# Designing a nanobody against a RING-type E3 ubiquitin transferase

Target, a RING-type E3 ubiquitin transferase from Passeriformes: MPGRSLTTNSNCPICQDTCEDVASTLPCHHQFCLGCILRWTERNPVCPLCRRTIVTVQFSDHGEDDYLEASITVPEELLDTDCPLSPSISD

Starting nanobody, numbered sequentially rather than by an antibody scheme: QVQLVESGGGLVQAGGSLRLSCAASGITVSEYNMAWYRQDPGKQRALVARIRSSGSIKYDDSVKGRFTISRDNAKNTVHLQMNSLKPEDTAVYYCNAVDLYRYEMYWGQGTQVTVSS

Predicted complex (target, then binder):
């Protein structure tokens, strides 16, 4: 049973080279070079391997104690509904 | 529309050779990062060889010296020459292209390579 869908544990499918800074996508948990997947999602927030929408990119803790996250394709204007003057803003 | 069509797979004895071809349409292979991947039953796809638009080539360590990736720009085709084949080379081989303009990844249908001992 494949619990992880990245087909090359040693290589990034985008640049087709060894990952220096590994990042994982959520919810699909595929791995890429951090720079490759961030640039990819700026244009197309869909996983190159499984085509699920990428919501979050988690950075590997290579050289760090913790992982970090970057949110991708989050409807930030909808989250701004906590703002009292903006009842419904998309985009 | 981008299409990648593999051919050249089949059954071969250990020590033999095969040449895989990937005919591309909808892209110009010299301008894209092209690759061959393999997939064993029940396993994840693994990079075998790639050639970048720059001409930079990389091989998985297990195939260095036995496999050669090349491209034929006139025929818009990428090849994988597979020499000194071993039973562990048995897999489905896929052609892959990465589209940095549309941010899409394209795959062919796969071609079976079976190496008998």

Every structure and outcome here is a computed prediction, and no binding has been measured.

## Trial 1. What do S56→D and L100→E do to the starting binder?

The pair is predicted to be advantageous. In the binder's CDR3, L100 has no stable contact, whereas E100 lies against target I14 and forms a salt bridge with target R39. Binder M105 also reaches I14. Position 56, in CDR2, makes no lasting contact either way, so E100 is the likelier contributor, though it is not tested alone. This design becomes the template, the best so far, on which the next trial builds.

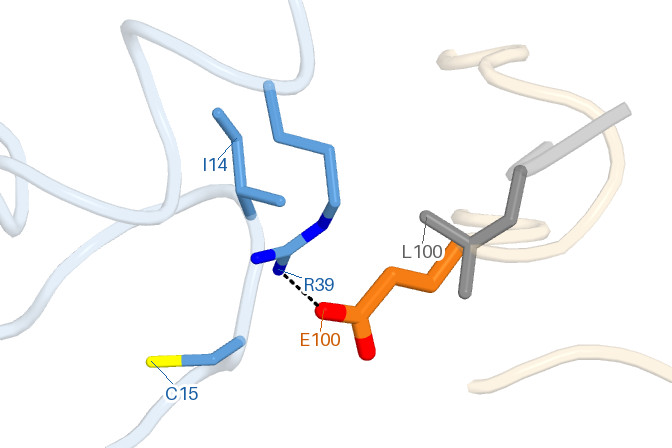
L100→E beside target I14, C15 and R39, with the old side chain gray, the new one orange and target residues blue. Dashes in these pictures mark polar contacts in a single prediction; the discussion ignores those that don't recur across predictions.

## Trial 2. How does the template respond to R52→F and Y103→N?

It ranks far worse, and both mutations are dropped. In the template, CDR2's R52 hydrogen-bonds to the backbone of target C15 and pairs with target D17, while Y103 in CDR3 rests against target R39, W40 and R43. Phenylalanine cannot supply those polar bonds, but the variant has no reliable pose, and neither mutation can be singled out.

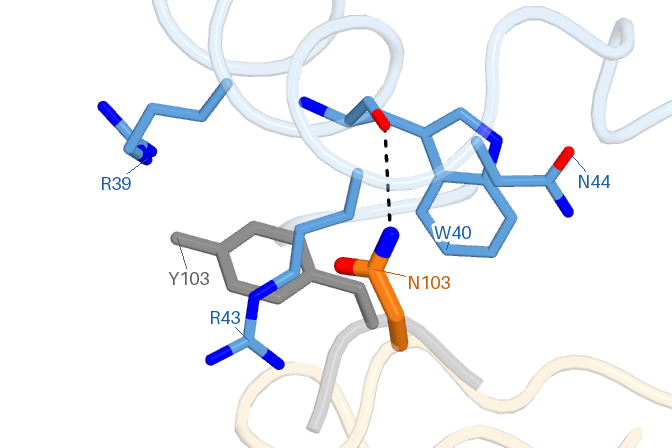
Y103→N with target R39, W40, R43 and N44.

## Trial 3. What happens with A35→H in CDR1?

Predicted binding is much weaker, so the binder keeps A35. The alanine only grazes target Q16, and with histidine the complex cannot be modelled with confidence. The larger ring may not fit here.

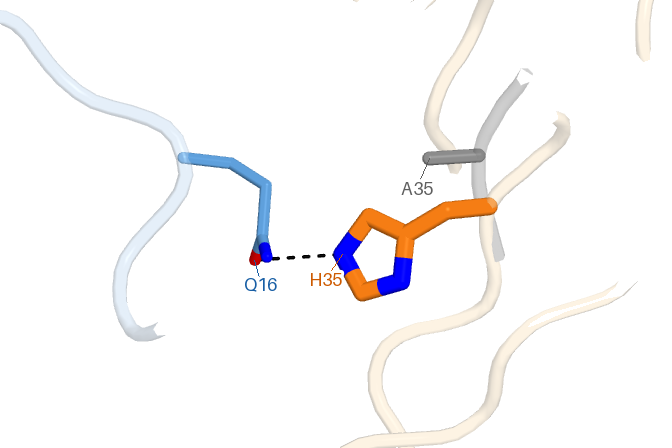
A35→H next to target Q16.

## Trial 4. What does D99→S change in CDR3?

The variant scores above the template and replaces it. Binder D99 has no persistent contact, S99 merely brushes target W40, and framework Q44 loses its contact with target Q31. These changes do not explain the gain, although shedding an unpaired charge near the interface may help.

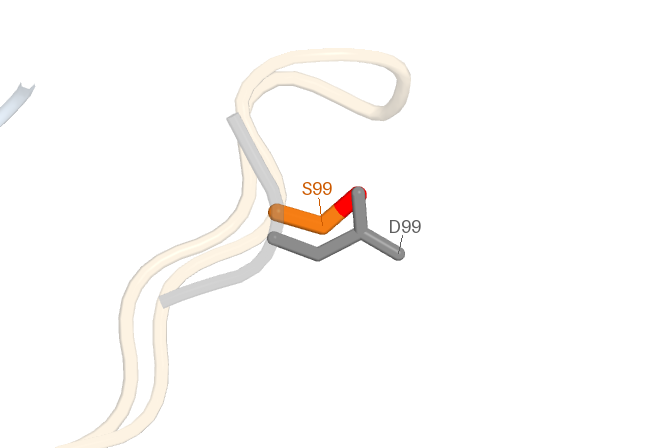
D99→S, with no target residue near enough to be drawn.

## Trial 5. How does the binder fare with Y103→A?

It is far superior by the score and becomes the template. Like tyrosine, A103 sits against target W40 and R43, and its backbone now hydrogen-bonds to target N44, a bond that Y103 makes in the starting design. The pose shifts, separating binder M105 from target I14 and binder W107 from target L49. A small side chain plausibly lets CDR3 settle more comfortably against the helix bearing W40 and R43.

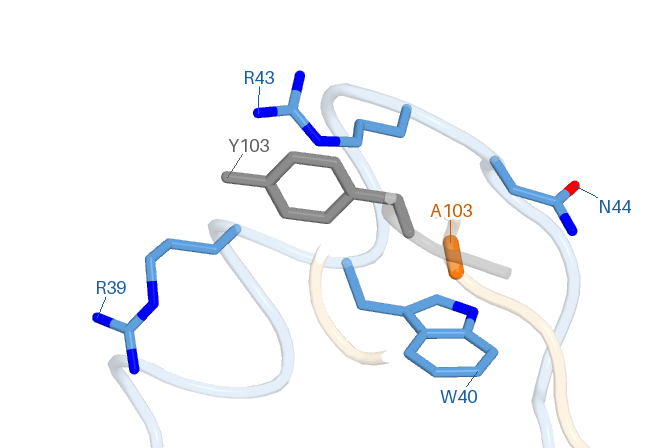
Y103→A with target R39, W40, R43 and N44.

## Trial 6. What follows from R50→Y in CDR2?

The mutation is predicted to be damaging, and R50 stays. Both side chains lie against target Q16, but only arginine forms a salt bridge with target D17. Hydrogen bonds from binder Y37 to Q16 and binder K58 to target N11 also disappear. This acidic spot seems to prefer a positive partner at position 50.

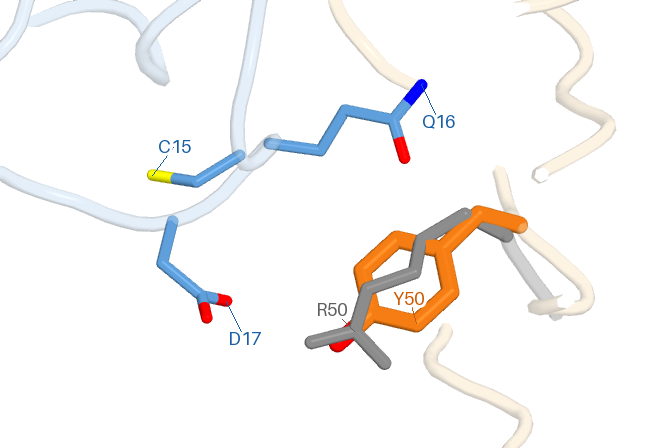
R50→Y near target C15, Q16 and D17.

## Trial 7. Where do N96→D and E100→D leave the design?

It scores below the template, which is retained. Binder position 96, in CDR3, hydrogen-bonds to target Q16 with either residue, but binder Y37 loses its bond to Q16. In this template, E100 lies against target I14 and C15. The shorter D100 keeps I14, gives up C15 and gains a salt bridge with target R39. That bridge is not enough to make the pair favorable, and the mutations' separate effects are unknown.

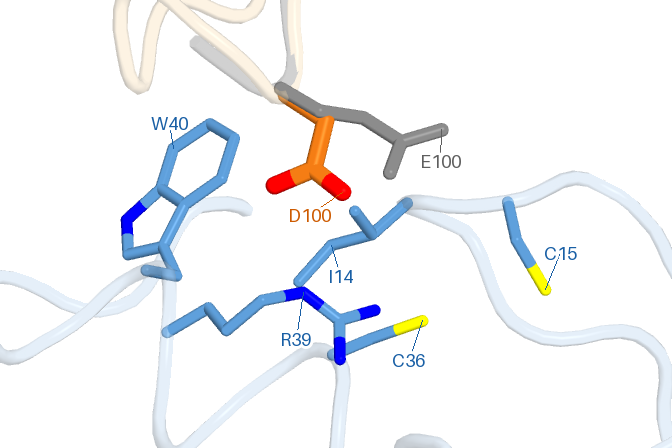
E100→D among target I14, C15, C36, R39 and W40.

## Trial 8. What is the effect of A103→M?

Predicted binding is weaker, and the template keeps alanine. Binder M103 still touches target W40 and R43, but the backbone hydrogen bond to target N44 is gone. Alanine now outranks both methionine and tyrosine, suggesting that extra bulk hinders the fit.

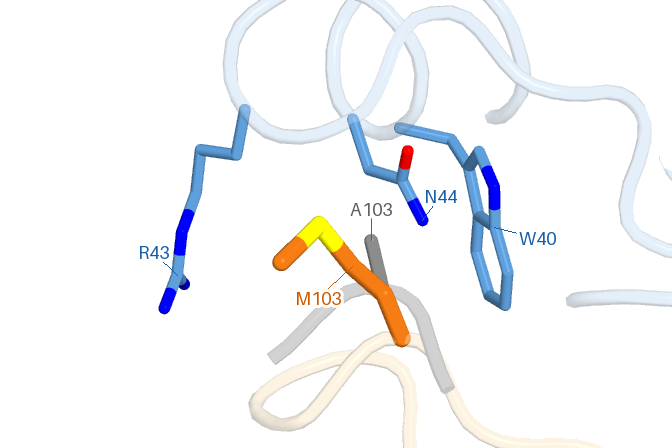
A103→M with target W40, R43 and N44.

## Trial 9. How do S99→F and E100→D compare with the template?

The pair is inferior by the score and is set aside. Despite its large ring, binder F99 only skims target W40, as serine does. D100 again trades contact with target C15 for a salt bridge with target R39. Both designs carrying D100 rank worse, which casts suspicion on it without isolating it.

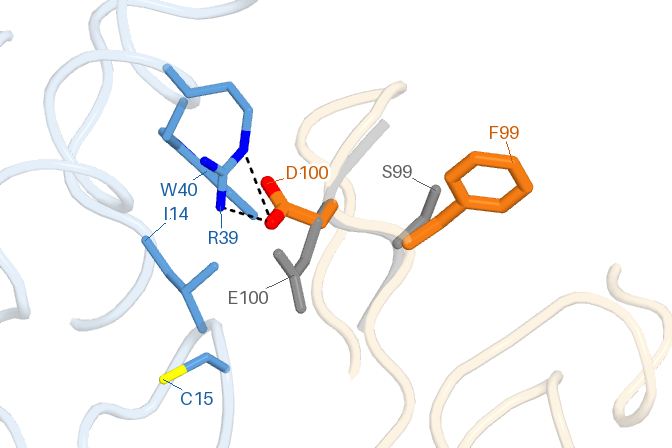
E100→D and S99→F near target I14, C15, R39 and W40.

## Trial 10. What comes of A35→P and R52→K?

This design ranks better and is the new template. Binder P35 nestles against target Q16, which alanine hardly reaches. K52 preserves arginine's bonds to the backbone of target C15 and to target D17. Q16 also changes partners, gaining a hydrogen bond from binder N33 and losing those from binder Y37 and N96. Proline's compact ring may fill the space well, but the credit belongs to the pair.

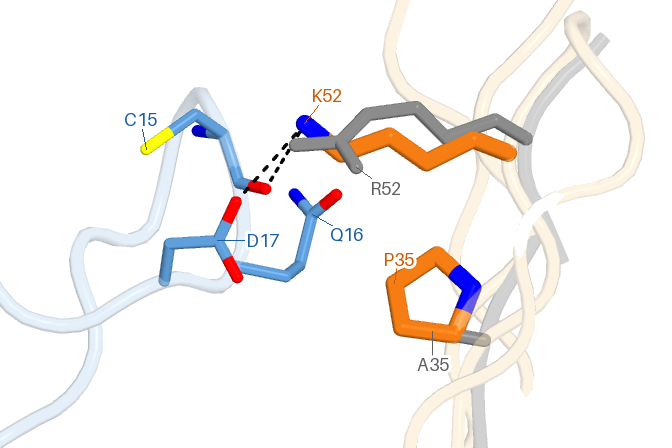
R52→K and A35→P beside target C15, Q16 and D17.

## Trial 11. What does V98→P do in CDR3?

It is predicted to be highly damaging, so V98 remains. Either residue contacts target I14, but with proline the binder loses the hydrogen bonds from K52 to target C15 and from A103 to target N44, along with E100's packing on C15. New contacts from binder E100 to target R39 and binder M105 to target W40 do not compensate. Proline restricts the backbone and may distort this loop.

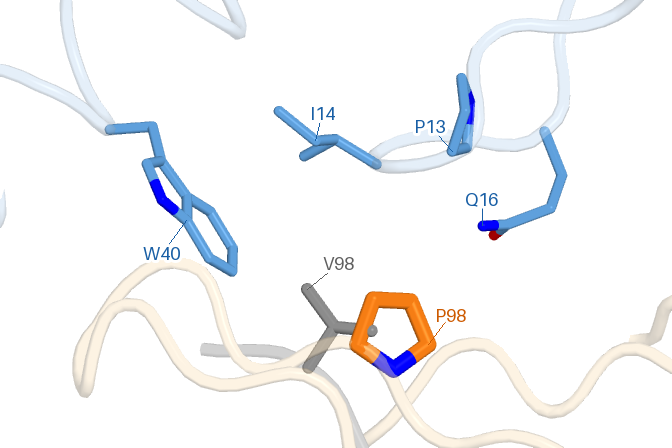
V98→P with target P13, I14, Q16 and W40.

## Trial 12. How does CDR3 respond to E100→F and E104→M?

The variant scores far below the template and is discarded. Binder F100 keeps target I14 but meets C36 and R39 in place of C15. Position 104 has only a glancing contact with target W40, before and after. Binder K52 loses its bond to the C15 backbone and binder A103 leaves target R43, so the ring may be displacing other parts of the interface.

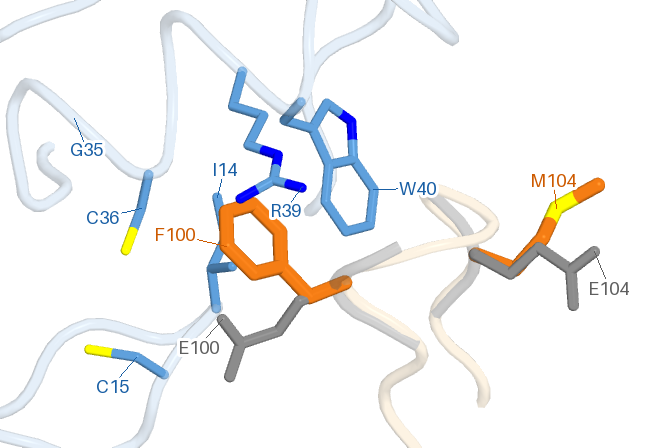
E100→F and E104→M near target I14, C15, G35, C36, R39 and W40.

## Trial 13. What results from P35→F and E104→M?

The design ranks far worse, leaving the template unchanged. Binder P35 fits against target Q16 and E104 grazes target W40, but the variant yields no trustworthy pose. Crowding at position 35 would agree with the histidine result, though E104→M may contribute too.

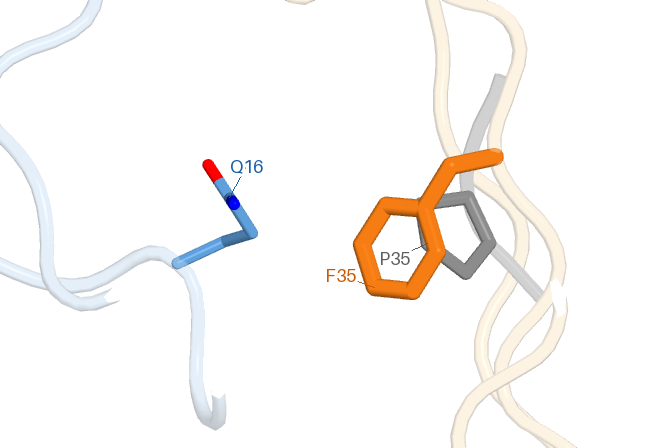
P35→F next to target Q16.

## Trial 14. What happens with N33→Q and V98→N?

Predicted binding is much weaker, and neither mutation is kept. In CDR1, N33 hydrogen-bonds to target Q16, while the longer Q33 bonds to the backbone of target I14 instead. Binder V98 sits firmly against I14, whereas polar N98 only brushes target P13, I14 and Q16. Binder K52 also loses its bond to target C15. Either mutation could be responsible.

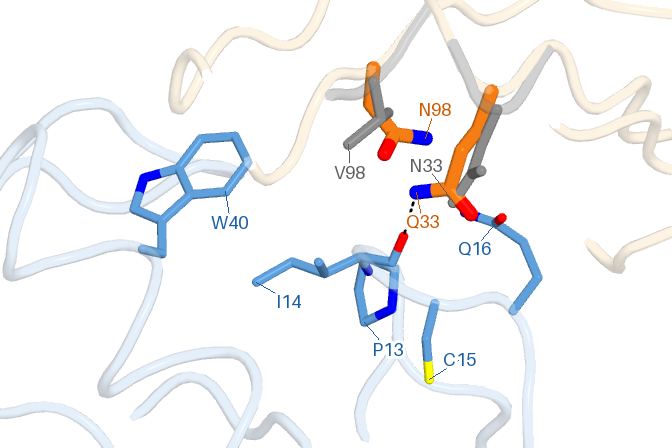
N33→Q and V98→N with target P13, I14, C15, Q16 and W40.

## Trial 15. What difference does K58→H make in CDR2?

It is predicted to be tolerated, ranking about level with the template, which keeps K58. Lysine hydrogen-bonds to target N11 and pairs with target D17. Histidine holds no lasting contact, and binder A103 slips off target R43. The contacts do not account for the even result, though binder R50 and K52 may be partners enough for D17.

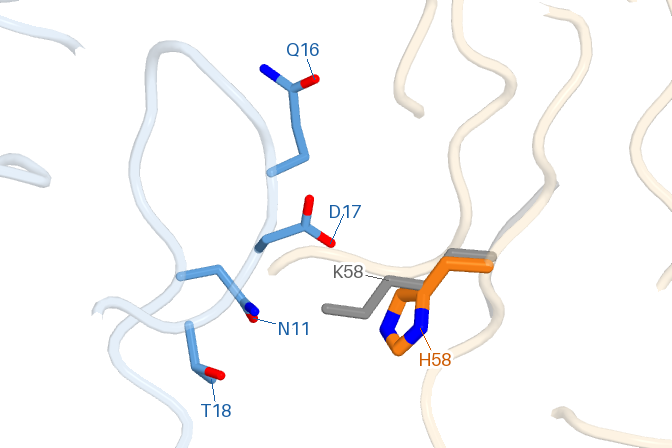
K58→H near target N11, Q16, D17 and T18.

## Trial 16. What does E100→F do on its own?

It is inferior by the score and is not adopted. As in trial 12, binder F100 contacts target I14, C36 and R39, while the binder loses K52's bond to target C15 and A103's contact with target R43. Phenylalanine alone thus reproduces those losses. The drop in rank is smaller here, suggesting that E104→M adds a cost in that pairing.

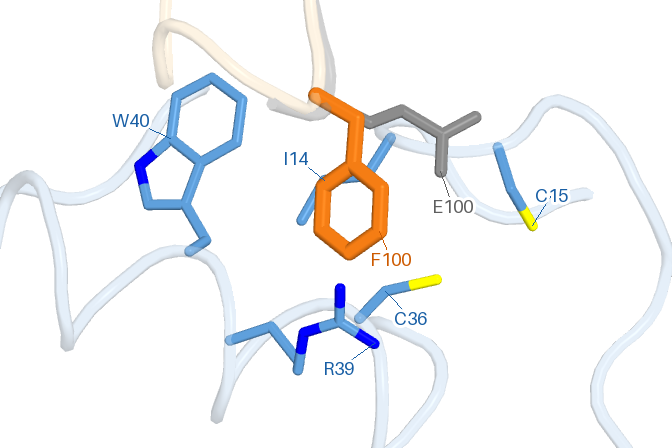
E100→F among target I14, C15, C36, R39 and W40.

## The final design and what this target wants

The best design overall comes from trial 10: QVQLVESGGGLVQAGGSLRLSCAASGITVSEYNMPWYRQDPGKQRALVARIKSSGDIKYDDSVKGRFTISRDNAKNTVHLQMNSLKPEDTAVYYCNAVSEYRAEMYWGQGTQVTVSS

It carries A35→P, R52→K, S56→D, D99→S, L100→E and Y103→A. It ranks far better than the start, and its interface is predicted with confidence.

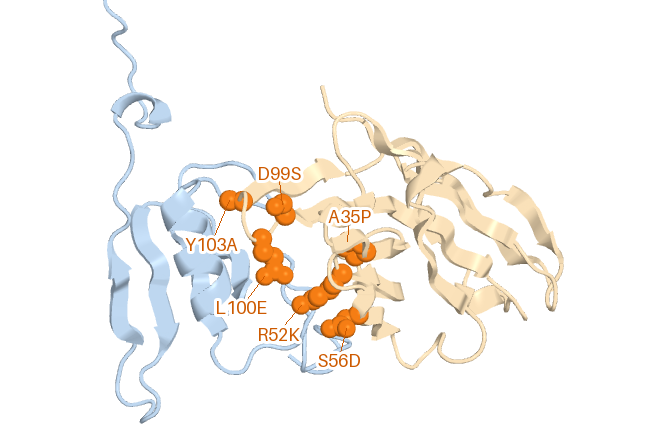
The whole final complex, with the target pale blue, the binder pale orange and side chains that differ from the start as orange spheres.

Along the target's N11–D17 loop, the predictions favor positive binder residues at 50 and 52 facing D17, with 52 also bonding to the C15 backbone. Binder K58 joins them but appears replaceable. Target Q16 is surrounded by binder N33, L47, R50 and a compact residue at 35. Target I14 is best served by binder V98 and by E100, which also reaches C15.

At the target's helix, the predictions favor a small residue at binder 103, against W40 and R43, with backbone hydrogen bonds from binder A103 to target N44 and binder Y101 to target R43. Nearby, serine is preferred to aspartate at binder 99, and binder M105 covers target P13 and P48.

The predictions argue against bulky side chains at binder 35 and 103, phenylalanine at 100, proline at 98 and loss of the charge at 50. They also give no reason to chase a salt bridge with target R39 at the expense of the contacts with target C15.